Student: The target is a nucleotidyltransferase domain-containing protein from Mesorhizobium.

Target sequence: MFPPMHVPPAMRLRVPAEIKPLIDEIRVRLNPDSIWLFGSRARGDHRPDSDWDILVALPDDSEADLLDPLIGWSIQHDVGIPATILSTTSSALAASWDSRNTIAYDIARNGRRLDV

Starting nanobody, numbered sequentially along the chain: QVQLQESGGGLVMTGGSLRLSCAVSGRGFDIYIVAWFRQAPGKEREFVSGMLWPSGTPYSADSVKDRFTISRDKTKNTVYLQMNSLKPEDTAVYYCAASGNGTLLNINDPKGYAYWGQGTQVTVSS

This is the structural model for those sequences.
């Protein structure tokens, strides 16, 4: 399994037009190292009304208050695109990449890194 | 304040089924995961199954993924654990827990959960 910093091209995905405003706002407010799509939309087994599951990996030196889940909630609310936006650090994502029963493990196997 | 109330535990024969419920009440802006943990006598509390609260994306421990299914009813703010093909090894107190903050990467770590129910006993007899 490739580490999160060196994913193969097949794991990468151009930002879907449907969520571009959401991703643009994430970039502005959070200045991430990487953005990941996961859940049913990444697997392709979603319903049309399924939420978007997004993990945002922040630089390790980011202010701790940027990890507050209220920020992700505010972004989706302000943009008007229903989504679960979770934040972690790049090192925490890497540390959990092969740990079973974690979101990172799911992303490593079924997720897509969005090209930003 | 978030409050969690489990129900649906009881005594069942090996091979039987139970459905546990966890009603979530209170302000939920900071609830991102609702999960089930269990604790058998003399053992540490262990992750059973969980889900992202808003989207319904499920995760289950390998030991139960073929037998247990987590689901939710958005209108009732309730998470369910359907437990099929029960074994004596499933005997435990089952706890509903909800994340209150931070990293969701360690969904299996009880330390990441701020809110806990009181537990419901599940006993599987031979």
């Amino acid at each position: 399994m490739f580490p999160p910093m060196h994913v193969p091209p097949a794991m990468r995905l151009r930002v879907p037009a449907e969520i571009k405003p959401l991703i643009d706002e994430i970039r502005v407010r959070l200045n991430p190292d990487s953005i990941w799509l996961f859940g049913s939309r990444a697997r392709g087994d979603h319903r049309p009304d399924s939420d978007w599951d997004i993990l945002v990996a922040l630089p390790d030196d980011s202010e701790a208050d940027l990890l507050d889940p209220l920020i992700g909630w505010s972004i989706q609310h302000d943009v008007g695109i229903p989504a679960t936006i979770l934040s972690t650090t790049s090192s925490a994502l890497a540390a959990s990449w092969d740990s079973r029963n974690t979101i990172a493990y799911d992303i490593a196997r079924n997720g897509r890194r969005l090209d930003v | 304040q978030v409050q969690l109330q489990e129900s649906g535990g009881g005594l069942v024969m090996t091979g039987g089924s139970l459905r546990l419920s966890c009603a979530v009440s209170g302000r939920g802006f900071d609830i991102y995961i609702v999960a089930w943990f269990r604790q058998a006598p003399g053992k540490e509390r262990e992750f059973v199954s969980g889900m992202l609260w808003p989207s319904g994306t499920p995760y289950s421990a390998d030991s139960v993924k073929d037998r247990f299914t987590i689901s939710r009813d958005k209108t009732k703010n309730t998470v369910y654990l359907q437990m099929n093909s029960l074994k004596p090894e499933d005997t435990a107190v089952y706890y509903c827990a909800a994340s209150g903050n931070g990293t969701l990467l360690n969904i299996n770590d009880p330390k990441g959960y701020a809110y806990w129910g009181q537990g419901t006993q599940v006993t599987v007899s031979s």

All structures and effects on binding here are computed judgments, not measurements.

The first candidate combines L52F in CDR2 with L104F in CDR3. The binder's Leu52 rests against target Phe38, and its Leu104 against target Leu86. What happens?

Tutor: This is expected to be a weaker binder than the start, which remains the incumbent. No reliable pose emerges. One or both rings may be too bulky.

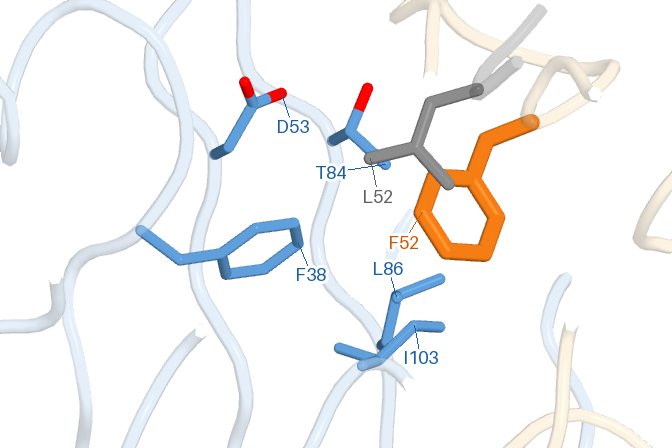
L52F near target Phe38 and Leu86, with the old side chain gray, the new one orange and target residues blue. These views use one predicted model apiece and draw its polar contacts as dashes; the text follows the consensus of the predictions, so the two can differ.

Student: What about S55D, T103V, N106P and I107H? Binder Ser55 and Asn106 hydrogen-bond to target Asp53 and Ser96, respectively. Binder Thr103 grazes target Ser87, and Ile107 brushes target Asn101 and Thr102.

Tutor: We expect a weaker binder, with no dependable pose. An aspartate facing target Asp53 could be repelled, though any of the four edits might contribute.

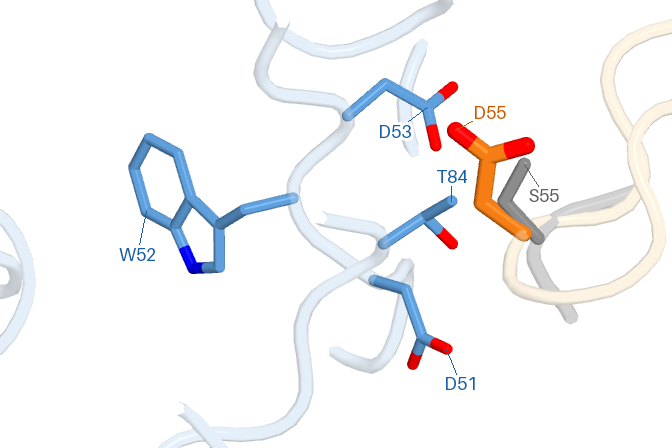
S55D, overlaid on the incumbent's pose, near target Asp51 and Asp53.

Student: And P54G with N108D? Binder Pro54 skims target Asp51 and Thr84. Binder Asn108 hydrogen-bonds to target Arg100's backbone and lies against target Asn101.

Tutor: Together they give a predicted stronger binder, the new incumbent. Gly54 stays peripheral, while Asp108 hydrogen-bonds to target Asn101. Binder Ile107 gains a backbone bond to that asparagine, Phe29 meets target Leu70, and Lys74 pairs with target Asp51, although Phe47 and Asn106 lose contacts. A better fit around target Asn101 may help, but neither edit can take sole credit.

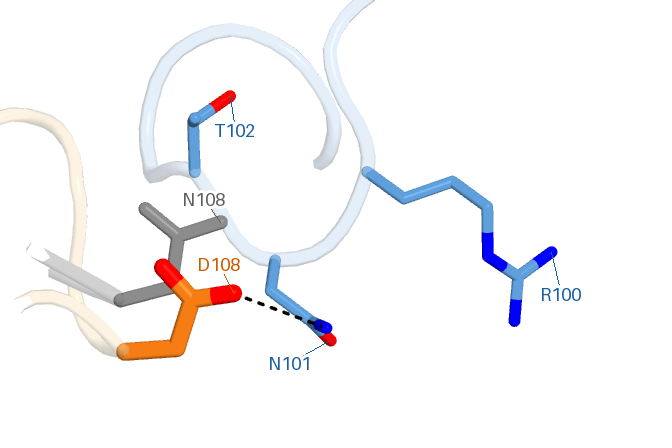
N108D beside target Arg100, Asn101 and Thr102.

Student: How do L52I and L105K fare? Binder Leu52 touches target Phe38 and Asp53, and Leu105 sits against target Thr88.

Tutor: A much weaker binder is expected, and its placement is uncertain. Lysine may bring charge into a largely nonpolar patch, or isoleucine's branching may fit poorly.

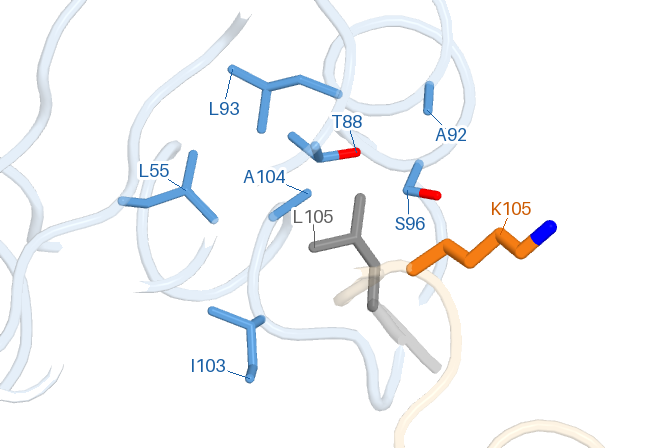
L105K near target Leu55, Thr88 and Ile103.

Student: What of I107L alone? Binder Ile107 has that backbone bond to target Asn101 and leans on target Ile103.

Tutor: It is expected to be a stronger binder and becomes the incumbent. Leu107 keeps both contacts and also nestles against target Asn101 and Thr102. Binder Phe47 regains target Asn101 and Asn106 regains target Ser96, though Lys74's salt bridge goes. Moving the branch farther from the backbone probably suits this loop's shape.

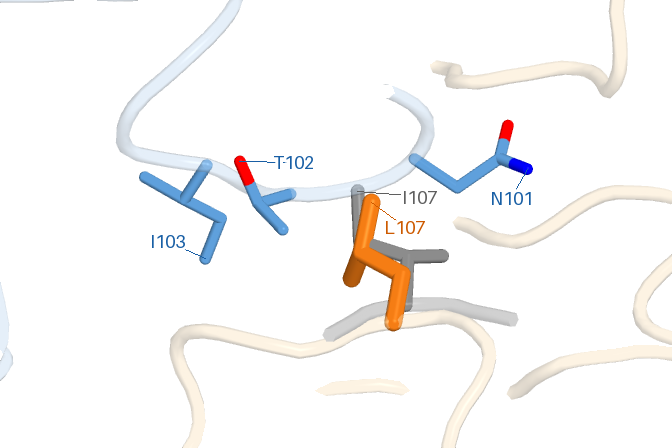
I107L beside target Asn101, Thr102 and Ile103.

Student: And L105P? Binder Leu105 contacts target Thr88 and Ala92, with a backbone hydrogen bond to target Ile103.

Tutor: The prediction is a weaker binder. The backbone bond survives, but the side-chain contacts vanish, as does binder Asn106's bond to target Ser96. Proline likely lacks the reach to fill leucine's space.

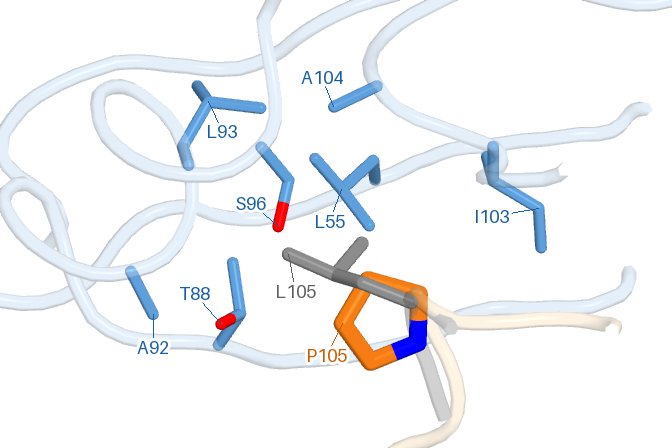
L105P near target Thr88, Ala92 and Ile103.

Student: Suppose we make D30S and D108N. Binder Asp30, in CDR1, only brushes target Pro69, while Asp108 rests on target Asn101.

Tutor: That too is expected to be a weaker binder. Ser30 hydrogen-bonds to target Trp73 and Asn108 keeps its neighbor, but binder Phe29, Asn106 and Leu107 lose target Leu70, Ser96 and Ile103, respectively. Those losses may outweigh the new bond, whichever edit causes them.

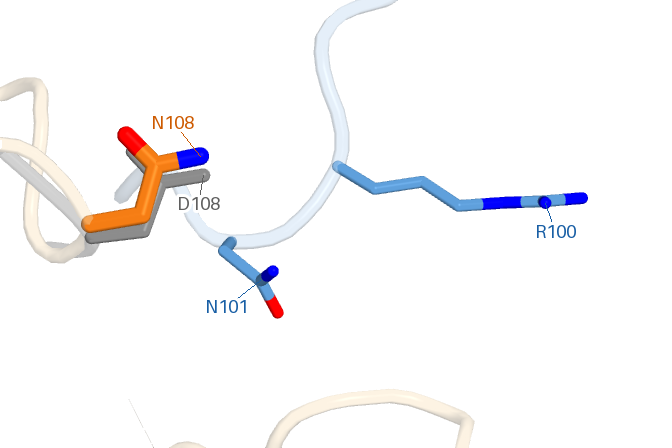
D108N beside target Arg100 and Asn101.

Student: How about N101R and L104V in CDR3? The binder's own Asn101 grazes target Pro69, and its Leu104 now just skims target Ile103.

Tutor: A stronger binder is predicted, so this takes over as incumbent. Arg101 forms a salt bridge with target Asp68, Val104 remains marginal, and binder Thr57 picks up target Gly39. The charge pairing is a plausible reason, though it isn't isolated.

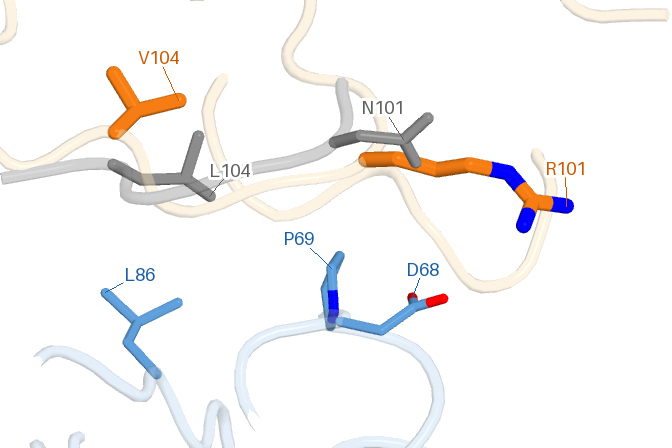
N101R and L104V with target Asp68, Pro69 and Leu86.

Student: What do G28T and Y32F do in CDR1? Binder Gly28 has no lasting contact, while Tyr32 lies against target Pro69, Thr84 and Leu86.

Tutor: Predicted binding is about the same, and the incumbent stays. Thr28 finds no steady partner. Phe32 trades target Thr84 for Trp73, and binder Thr57 loses target Gly39.

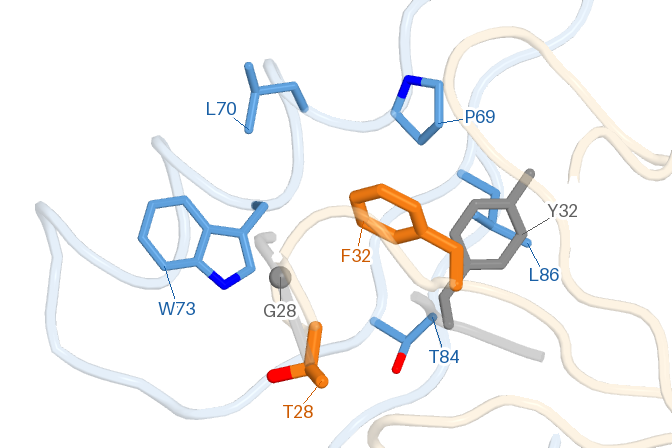
Y32F and G28T, with target Pro69, Trp73, Thr84 and Leu86.

Student: And Y32F alone, changing that same ring against target Pro69, Thr84 and Leu86?

Tutor: It is expected to bind about as well as the incumbent, which holds. The same contact changes recur, and binder Arg101 also presses against target Asp68. The hydroxyl seems dispensable on this mostly nonpolar surface.

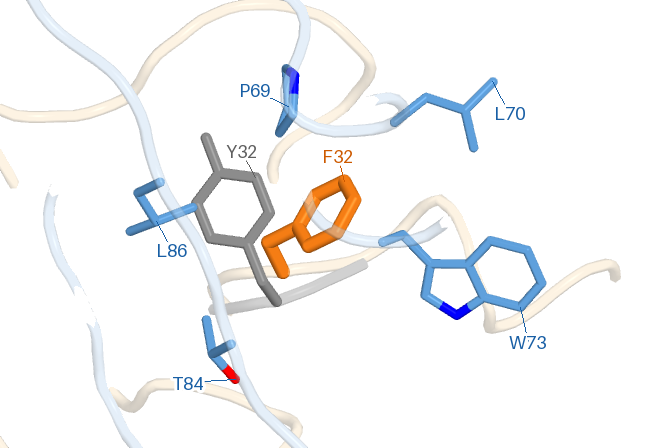
Y32F among target Pro69, Trp73, Thr84 and Leu86.

Student: What if Y32F comes with S99D, G102A and V104D in CDR3? Binder Tyr32 sits as before, Ser99 has no steady partner, and Gly102 and Val104 only graze target Pro69 and Ile103, respectively.

Tutor: This candidate is expected to be a stronger binder and replaces the incumbent. Phe32 contacts target Pro69 and Leu70, and binder Leu105 gains target Leu55. Binder Leu52, Thr57 and Thr103 lose target Asp53, Gly39 and Ser87, respectively. None of the three new CDR3 residues touches the target consistently, so the contacts don't readily explain the gain.

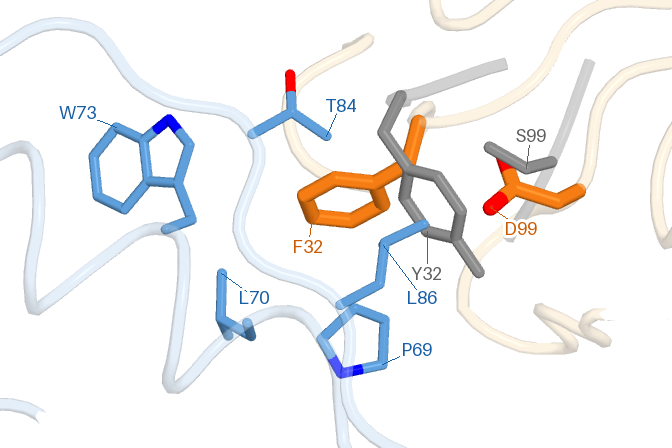
Y32F and S99D, with target Pro69, Leu70 and Leu86.

Student: What about D108L? Binder Asp108 both hydrogen-bonds to and rests against target Asn101.

Tutor: Expect a far weaker binder. Leu108 still touches target Asn101, but its hydrogen bond is gone. Binder Phe47 also loses that asparagine, while Leu52 regains target Asp53. This spot probably needs a polar partner, which leucine's side chain cannot be.

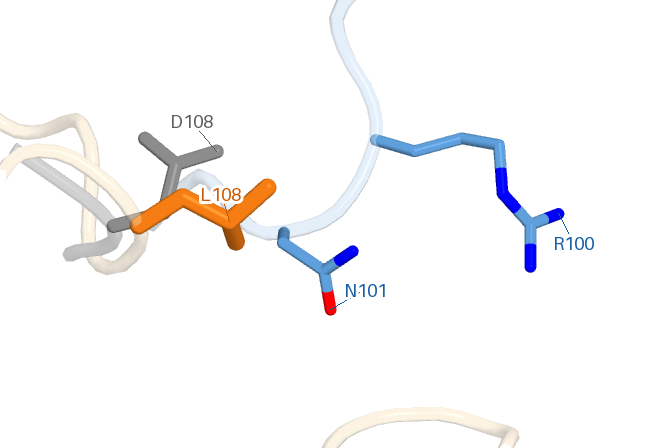
D108L beside target Arg100 and Asn101.

Student: And T57V with R101Y? Binder Thr57 hydrogen-bonds to target Asp53, and Arg101 pairs with target Asp68.

Tutor: The modelled result is a much weaker binder. Val57 touches target Gly39 but has no hydroxyl for Asp53, and Tyr101 makes no stable contact. Two acidic residues lose partners, and either loss could matter.

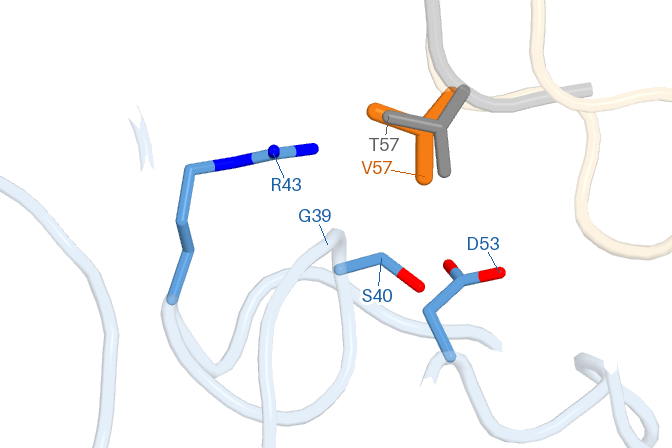
T57V near target Gly39 and Asp53.

Student: How about L52V, G54S, Y59S and R101M? Binder Leu52 contacts target Phe38, Gly54 skims target Asp51 and Thr84, Tyr59 hydrogen-bonds to and lies against target Asp106, and Arg101 pairs with target Asp68.

Tutor: They are expected to make a far weaker binder, with no trustworthy pose. Shortening two contacting side chains and removing a charge may strip away too much, but their effects can't be separated.

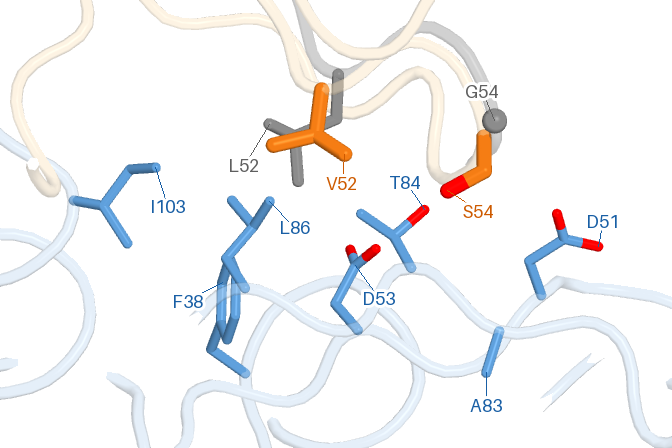
L52V and G54S, overlaid on the incumbent's pose, near target Phe38, Asp51 and Thr84.

Student: And F32E? Binder Phe32 rests on target Pro69 and Leu70.

Tutor: The expectation is a weaker binder. Glu32 touches target Pro69 and Leu86, and binder Leu52 and Ala102 also reach Leu86, but Arg101's salt bridge with target Asp68 disappears. A carboxylate likely suits this greasy patch less than either ring and may disturb the nearby charge pair.

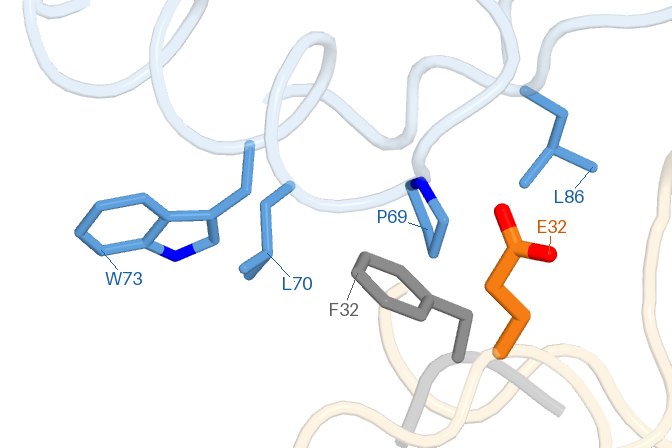
F32E among target Pro69, Leu70 and Leu86.

Student: Which design is best overall?

Tutor: The incumbent, carrying Y32F, P54G, S99D, N101R, G102A, L104D, I107L and N108D. It is expected to be a far stronger binder than the start, with a confidently predicted interface.

Final sequence: QVQLQESGGGLVMTGGSLRLSCAVSGRGFDIFIVAWFRQAPGKEREFVSGMLWGSGTPYSADSVKDRFTISRDKTKNTVYLQMNSLKPEDTAVYYCAADGRATDLNLDDPKGYAYWGQGTQVTVSS

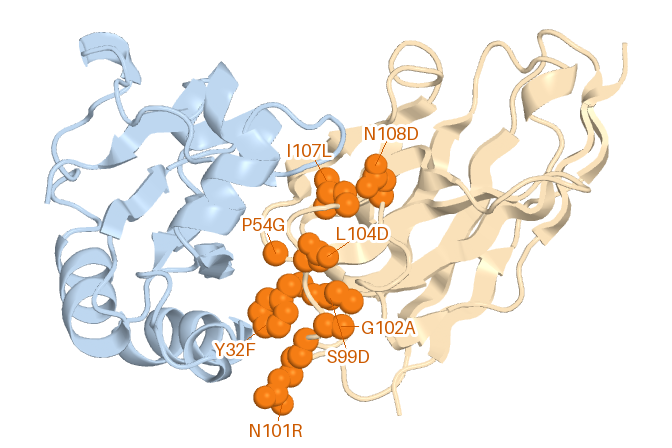
The final complex, with the target pale blue, the binder pale orange and side chains that differ from the start as orange spheres.

Student: So what does this target want?

Tutor: The predictions favor leucine at binder position 105, against target Leu55, Thr88 and Ile103, and leucine at 107 with aspartate at 108, both bonding to target Asn101. They favor an aromatic ring at 32, by target Pro69; tyrosine and phenylalanine do about equally well.

With edits made only in combination, the case is less direct for binder Leu52 against target Phe38 and for partners to the target's acids: binder Ser55 and Thr57 for Asp53, Tyr59 for Asp106, and Arg101 for Asp68. Binder Phe29, Phe47 and Asp62, never edited, contact target Leu70, Asn101 and Arg100, respectively.

The predictions argue against glutamate at binder position 32, proline at 105 and especially leucine at 108. More tentatively, they discourage replacing Leu52, putting lysine at 105 or removing the partners of those acids.